# Mutations in a minibinder against a Streptomyces PadR-like regulator

The target is a transcriptional regulator of the PadR-like family from Streptomyces; the sequence used may represent a single domain. The binder is an 80-residue, three-helix miniprotein.

Target sequence: MSIVEGRLAKLADTGLITVAEEGPRGRKVYEITEEGRVELRRWMIDVAPRPRRDDLILRVFFLNAVSPEEARAFLSRIAEAASERHEELRELHDRIDWSDDALSVYGALALDWGLRLEAMQREWADWARTKLRDQT

Starting binder sequence: GILDEVYDYFENILDEGFEEANFEPETEDEKKYERALLFLSILSYKYVANLVKNGASDKEIEKAVDIFAVMLKVALAQLR

Predicted complex (target, then binder):
């Protein structure tokens, strides 16, 4: 059972989604119940800032606890991962035939957010690595 | 079929995202975020399934799949 299948099964126990049909290999196709739609709308309207689960800045405080080579390697991994995710989003952007339909409008908002996030991480990590360049 | 491929594609995106983030929701806000993400996956599949059932072109189907892949990937990135 995949991770998401387990999460969906657990959510179904709450009554917010239900099995709409069963397909080959025992897979389940879910639908959102009326109660689920009410909870989704409530969540959208009752927005509060959610703390990010991201320990990057604390790790940065402790980079002096490792060798300069290890610190630069850590920053390189951050930049490489962000660059890979940025490229994935860029490739999707380039192949999508964007228009003024609703799916395109909301998809473009999500895509722009993602591109900016990954570009910022890449740019910051590259800059940070140059600040450690002359350490031995 | 195509819908099985779409299902597998979205499932893989979600499984990879949950695994990379080692995401186990603990707070009520995290639980609600997971719930919204699961709702998005359900709505994404339903949208594409309706396109297929209504005879949409391969280009229309691919466009919807790609846009939902963007939405899922971006939403999963917030977990890291």
């Amino acid at each position: 059972m995949s991770i998401v299948e387990g999460r969906l099964a657990k959510l179904a126990d709450t009554g917010l989604i239900t099995v709409a049909e069963e397909g080959p290999r025992g897979r389940k196709v879910y639908e959102i119940t009326e109660e689920g739609r009410v909870e989704l709308r409530r969540w959208m309207i009752d927005v509060a800032p959610r703390p990010r689960r991201d320990d990057l800045i604390l790790r940065v405080f402790f980079l002096n606890a490792v060798s300069p080579e290890e610190a630069r390697a850590f920053l390189s991994r951050i930049a490489e991962a962000a660059s890979e995710r940025h490229e994935e989003l860029r490739e999707l952007h380039d192949r999508i035939d964007w228009s003024d339909d609703a799916l395109s409008v909301y998809g473009a908002l999500a895509l722009d957010w993602g591109l900016r996030l990954e570009a910022m991480q890449r740019e910051w990590a590259d800059w940070a690595r140059t600040k450690l360049r002359d350490q031995t | 079929g195509i819908l099985d491929e779409v299902y597998d594609y979205f499932e893989n995106i979600l499984d990879e995202g949950f695994e990379e983030a080692n995401f186990e929701p603990e707070t009520e806000d995290e639980k609600k975020y997971e719930r919204a993400l699961l709702f998005l996956s359900i709505l994404s599949y339903k949208y594409v399934a309706n396109l297929v059932k209504n005879g949409a072109s391969d280009k229309e189907i691919e466009k919807a799949v790609d846009i939902f892949a963007v939405m899922l990937k971006v939403a999963l990135a917030q977990l890291r």

The site has two parts. Binder helices 1 and 2 lie against the target's N-terminal helices and strands, from Ser2 to Trp43, while helix 3 mainly meets the target's helices and loop between Arg85 and Glu118.

All structures and effects described here are predictions from computation, and none has been checked by experiment. Each trial is compared with the reference, the best design up to that point. Mutations always refer to the binder.

## Trial 1: I67M/Q78L

In binder helix 3, Ile67 packs against target Ile96, Trp98 and Leu103, and Gln78 hydrogen-bonds to target Arg52. The double mutation is predicted to be deleterious and is dropped. Met67 keeps the same neighbours and adds target Ser104 and Gly107, while Leu78 trades the hydrogen bond for contact with target Trp113. Either the more flexible methionine or the lost polar contact could be responsible.

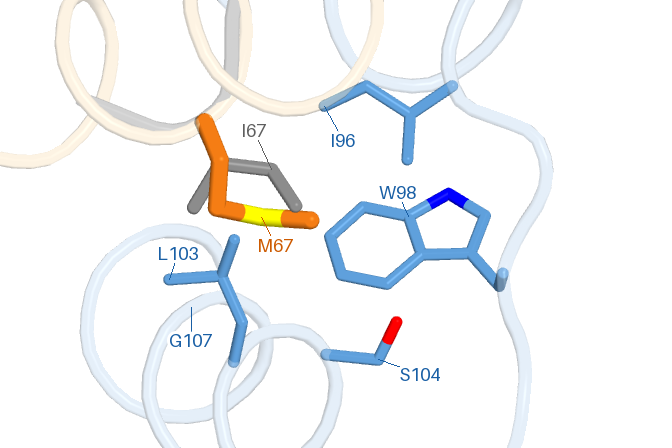
I67M beside target Ile96, Trp98 and Leu103, with the old side chain gray, the new one orange and target residues blue. These views use one predicted model apiece and draw its polar contacts as dashes; the discussion ignores those that don't recur across predictions.

## Trial 2: M71E

Met71, in binder helix 3, rests against target Tyr106. Glutamate here gives a predicted gain, and M71E enters the reference. Glu71 only grazes target Tyr106, Gly107 and Ala110 and forms no salt bridge, so its contacts do not explain the result.

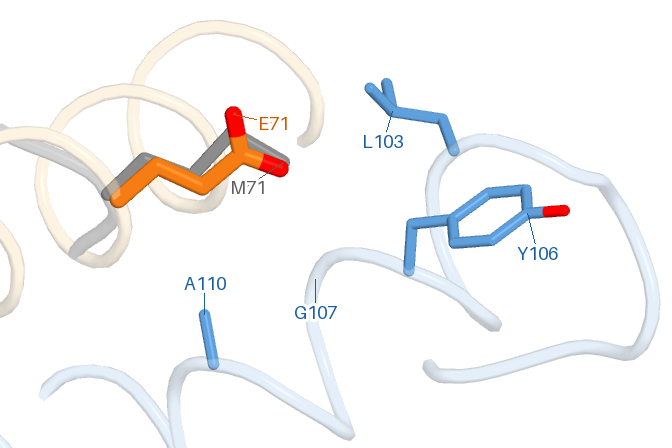
M71E with target Leu103, Tyr106, Gly107 and Ala110.

## Trial 3: Y9W/E30K

Tyr9 in binder helix 1 just brushes target Arg95, and Glu30 in helix 2 has no persistent partner. The variant ranks lower and is set aside. Trp9 makes no lasting contact with the target, and Lys30 lies at the margin of target Arg52. A positive charge near that arginine may be unfavorable, but an effect of the tryptophan cannot be excluded.

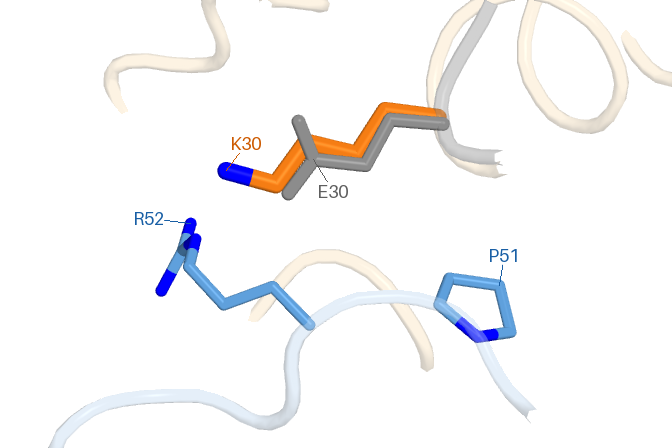
E30K with target Pro51 and Arg52.

## Trial 4: A21L/Q78R

Binder Ala21, in helix 1, has no stable contact with the target, and in the current reference Gln78 lightly touches target Trp113 and Leu117. The result is a predicted loss, so neither mutation is kept. Leu21 still finds no partner. Arg78 packs against target Trp113 but brings its charge close to target Arg52, a possible source of repulsion. Both replacements of Gln78 reach Trp113 in lower-ranked designs, although neither is tested alone.

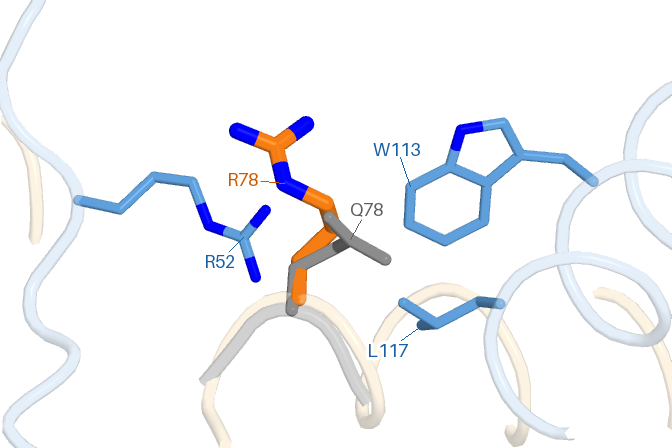
Q78R with target Arg52, Trp113 and Leu117.

## Trial 5: K32E

Lys32 of binder helix 2 lies against target Trp43. Reversing its charge is predicted to be beneficial, and K32E joins M71E in the reference. Glu32 retains the tryptophan contact and adds a salt bridge to target Arg42. That pairing plausibly outweighs the like charges now close together: Glu32 with target Glu39, and binder Arg35 with target Arg42.

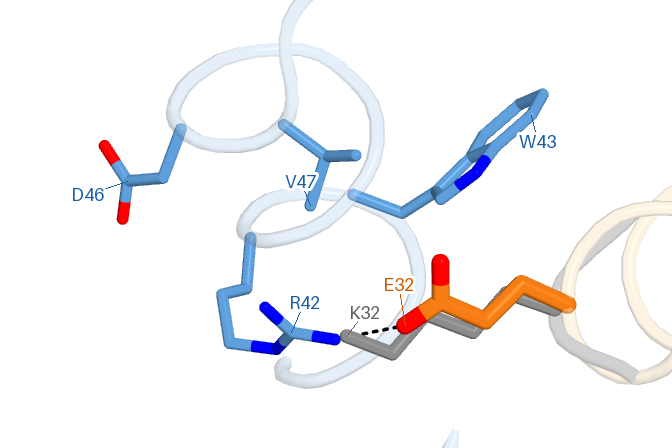
K32E with target Arg42, Trp43, Asp46 and Val47.

## Trial 6: L38D

Leu38, in binder helix 2, packs against target Arg7, Leu8 and Leu11. With aspartate, the design ranks lower and is discarded. Asp38 gains a salt bridge to Arg7 but loses Leu11, and binder Asp15 loses contacts with target Ser2 and Ile3. The new ion pair probably cannot repay the cost of placing a carboxylate against a leucine-rich surface.

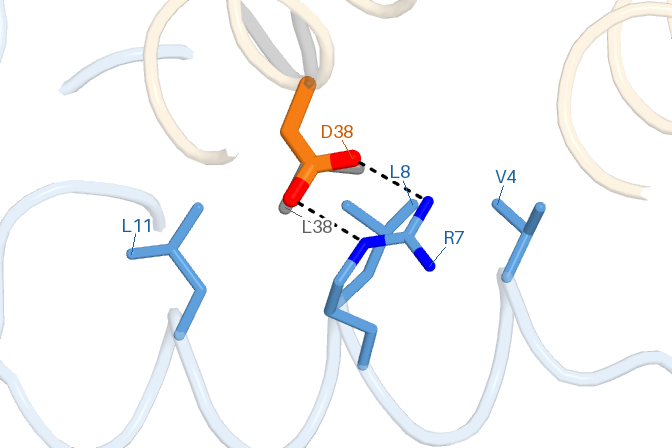
L38D with target Val4, Arg7, Leu8 and Leu11.

## Trial 7: K63R

Lys63 of binder helix 3 forms a salt bridge with target Asp101 and hydrogen bonds with target Ser99, Ser104 and the Asp97 backbone. Arginine is predicted to be neutral, and the reference is unchanged. Arg63 preserves the bonds to Asp101 and Ser104 and packs against Asp97, suggesting that either basic side chain suits this acidic loop.

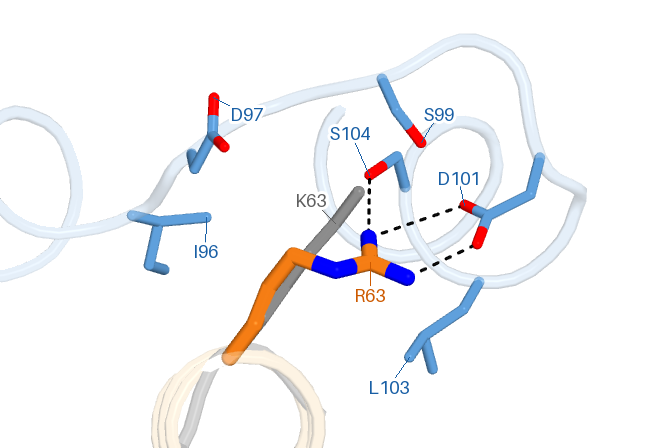
K63R with target Asp97, Ser99, Asp101 and Ser104.

## Trial 8: S41Y

Ser41, in binder helix 2, makes no consistent contact with the target. Tyrosine leaves the ranking essentially unchanged and is not adopted. The ring reaches target Leu8, so there appears to be room for it, but the added contact brings no evident benefit.

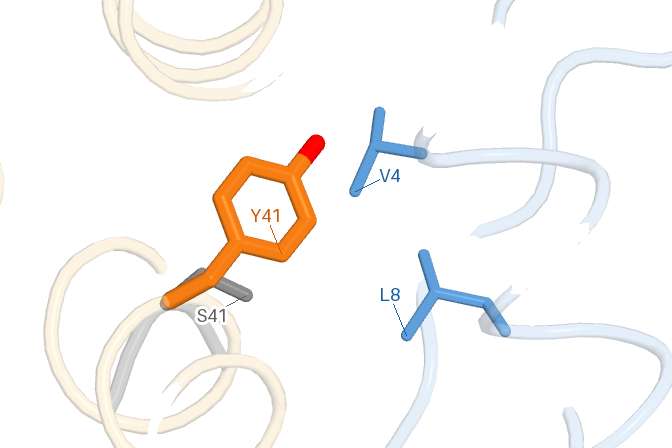
S41Y with target Val4 and Leu8.

## Trial 9: K63R/D66L

Binder Lys63 engages the target loop around Asp101, while Asp66, one turn along helix 3, touches target Leu92, Arg95 and Ile96 and forms a salt bridge with Arg95. Together the mutations yield a predicted gain, and both pass into the reference.

Arg63 bonds to target Ser99, Asp101 and Ser104. Leu66 packs against target Arg95 and Ile96, and binder Glu62 takes over the salt bridge to Arg95. Because K63R alone is neutral, the gain most likely comes from D66L, alone or in concert with the arginine. Leucine probably suits the isoleucine and the aliphatic stem of Arg95 better than a carboxylate does.

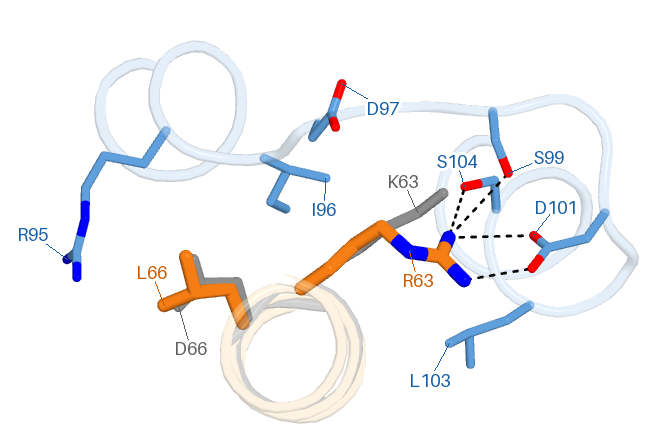
K63R/D66L with target Arg95, Ile96, Asp97, Ser99, Asp101 and Ser104.

## Trial 10: F23I

Phe23, in the loop after binder helix 1, hydrogen-bonds to target Arg7 through its backbone. Isoleucine ranks about level with the reference and is not retained. Ile23 only skims Arg7, and binder Glu24 shifts its salt bridge from Arg7 to target Lys10. The loop seems able to rearrange at little cost.

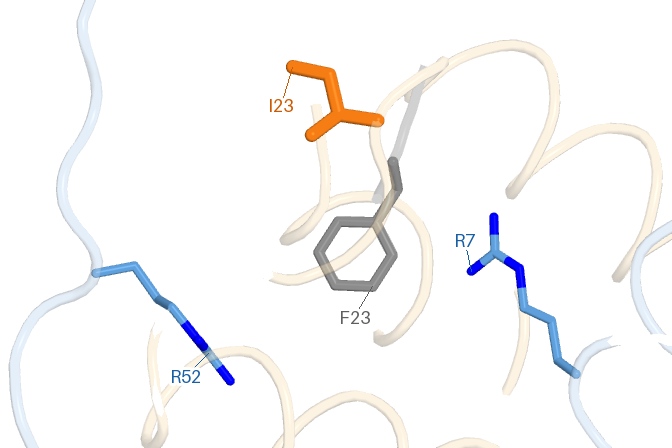
F23I with target Arg7 and Arg52.

## Trial 11: F23Q

Binder Phe23, with its backbone bond to target Arg7, is now replaced by a polar residue. The predicted effect is neutral, and phenylalanine stays. Gln23 makes only slight contact with Arg7, and binder Glu24 again turns to target Lys10. Similar results with isoleucine and glutamine suggest that the interface depends little on this side chain.

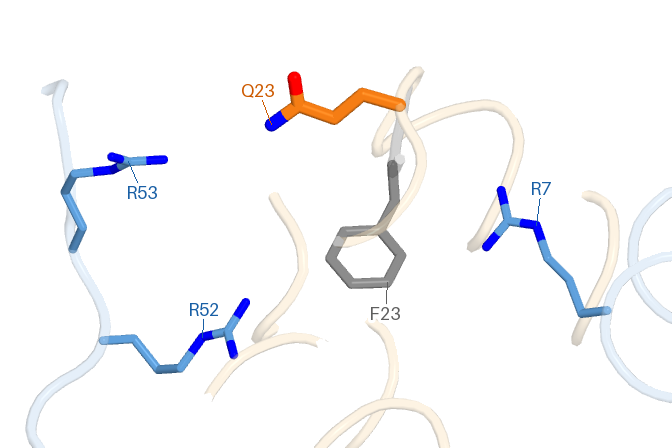
F23Q with target Arg7, Arg52 and Arg53.

## Trial 12: E34R

Glu34 in binder helix 2 forms a salt bridge with target Arg7. Substituting arginine is predicted to be deleterious, so Glu34 remains. Arg34 has no lasting target contact, and binder Phe23 and Glu24 also lose their bonds to Arg7. Since those loop bonds are dispensable in the two preceding trials, the likelier cause is the replacement of Arg7's acidic partner on helix 2 with a like charge.

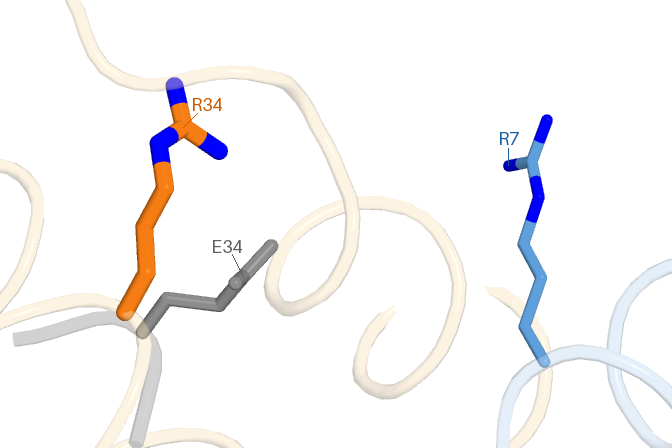
E34R with target Arg7.

## Trial 13: E24Q

Glu24, in the binder loop, provides another salt bridge to target Arg7. Removing its charge produces no clear predicted change, and the reference stands. Gln24 is only marginally in contact with Arg7, which suggests that this bridge is expendable while binder Glu34 is present.

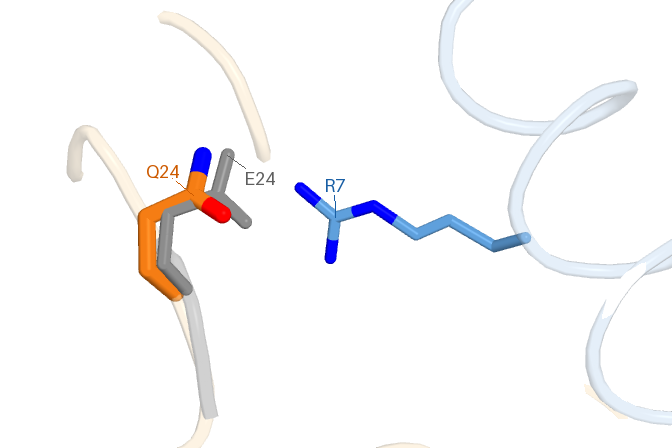
E24Q with target Arg7.

## Trial 14: I42Y

Ile42 of binder helix 2 sits among target Leu8, Ile17, Tyr30, Glu31 and Ile32. Tyrosine brings a predicted loss and is rejected. Tyr42 keeps the last three neighbours but loses Leu8 and Ile17, and binder Leu43 separates from target Ile32. The ring is probably too large, or the wrong shape, for a pocket that accommodates a branched aliphatic group.

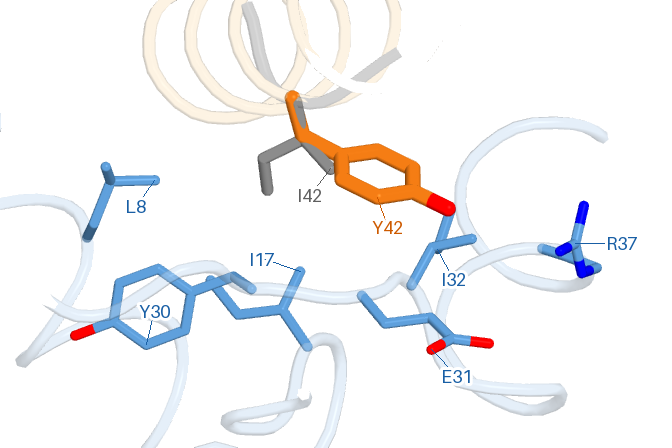
I42Y with target Leu8, Ile17, Tyr30, Glu31 and Ile32.

## Trial 15: F18Y

Phe18, in binder helix 1, covers target Ile3 and Val4. Adding a hydroxyl is predicted to be neutral, and the mutation is not carried forward. Tyr18 keeps Ile3 and exchanges Val4 for target Arg7, apparently an even trade.

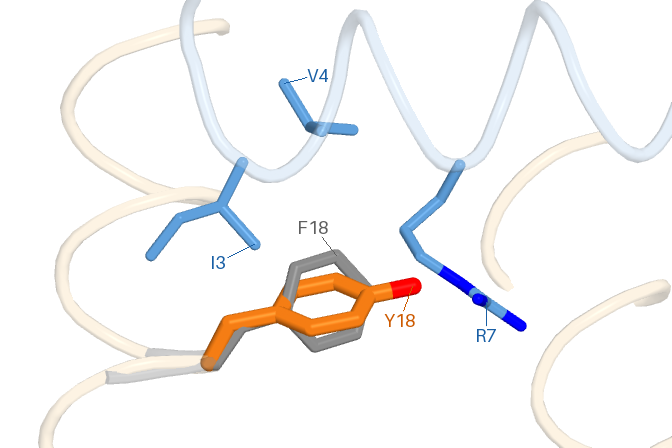
F18Y with target Ile3, Val4 and Arg7.

## Trial 16: E24M/S41R

Binder Glu24 pairs with target Arg7, and in this reference Ser41 grazes target Leu8. The double mutant ranks much the same as the reference, which is kept. Met24 makes little contact with Arg7, and Arg41 has no steady partner. This agrees with the tolerance each position shows when mutated singly.

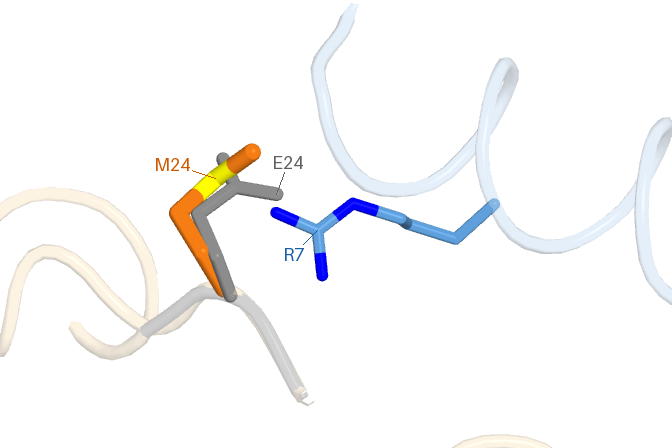
E24M with target Arg7.

## Trial 17: R80L

Arg80, the binder's last residue, forms a salt bridge with target Glu118 and lies against the like-charged target Arg85. Leucine gives neither a predicted gain nor a loss and is not taken up. Leu80 still packs against Arg85; removing an attraction and a repulsion together may leave the balance unchanged.

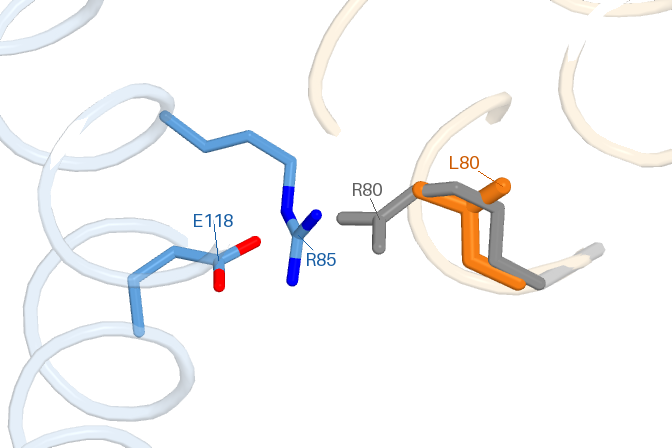
R80L with target Arg85 and Glu118.

## Trial 18: I42F/I67M

Binder Ile42 occupies the pocket around target Leu8, Ile17 and Ile32, and binder Ile67 contacts target Ile96, Trp98 and Leu103. This variant ranks far lower, and both isoleucines are retained. Phe42 loses Leu8, while binder Phe39 and Leu43 lose target Gly36 and Ile32, respectively. Met67 keeps its neighbours and adds target Ser104. The disturbance resembles that of I42Y and suggests that a ring fits poorly at position 42. However, I67M also occurs in an earlier predicted loss, so the effect cannot be assigned to one mutation.

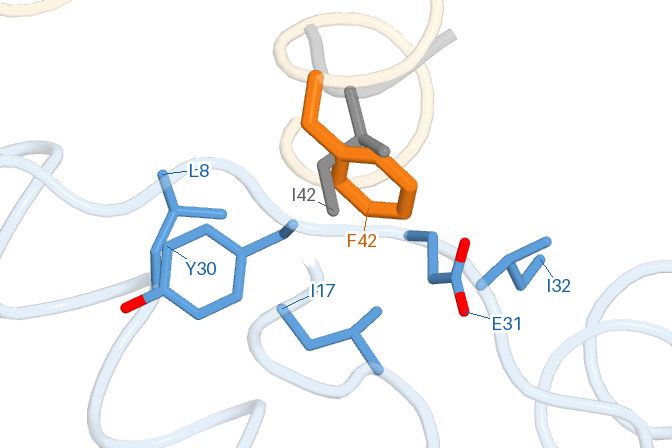
I42F with target Leu8, Ile17, Tyr30, Glu31 and Ile32.

## Trial 19: E30D

In the current reference, Glu30 of binder helix 2 forms a salt bridge with target Arg52. Shortening it to aspartate is predicted to be neutral, and glutamate is kept. Asp30 maintains the bridge, so either acid appears long enough.

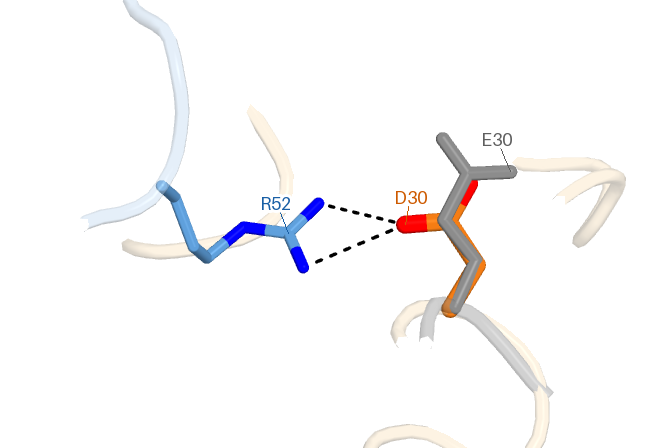
E30D with target Arg52.

## Final design

The best design is the one from trial 9, carrying K32E/K63R/D66L/M71E. It ranks far higher than the starting binder, and its interface is predicted with confidence.

Final binder sequence: GILDEVYDYFENILDEGFEEANFEPETEDEKEYERALLFLSILSYKYVANLVKNGASDKEIERAVLIFAVELKVALAQLR

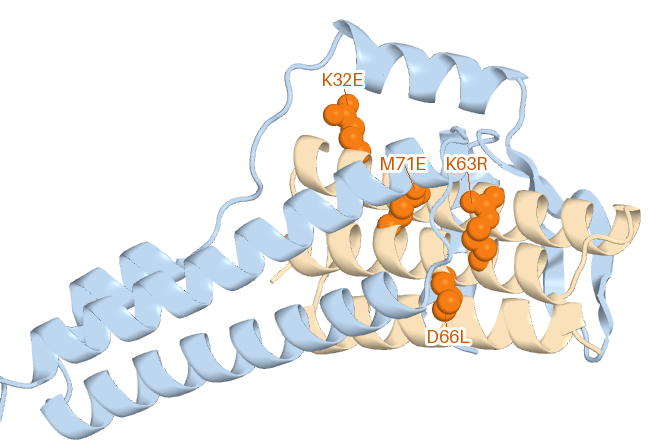
The final complex, with the target pale blue, the binder pale orange and the side chains that differ from the start as orange spheres.

## What the predictions favor

The modelled interface rests on nonpolar packing from binder helices 2 and 3. On helix 2, the predictions favor leucine at 38 and isoleucine at 42, against the surface formed by target Leu8, Leu11, Ile17 and Ile32. On helix 3, they favor leucine over aspartate at 66, beside target Arg95 and Ile96. Binder Phe39, Val70 and Val74 also pack extensively, and helix 1 adds polar bonds through Asp4, Asp8 and Asp15, but these positions are not varied.

Around this packing, the predictions favor complementary charges: glutamate at binder position 34 for target Arg7, glutamate at 32 for target Arg42, and lysine or arginine at 63 for target Asp101. Either acid serves at 30, near target Arg52. Glutamate is also preferred to methionine at 71, for reasons the contacts leave unclear. Binder positions 18, 23, 24, 41 and 80 tolerate the substitutions tried.

The changes to avoid are aspartate at 38, an aromatic ring at 42 and arginine at 34. Methionine at 67, leucine or arginine at 78 and lysine at 30 warrant caution, although their predicted losses are seen only in combination with other mutations.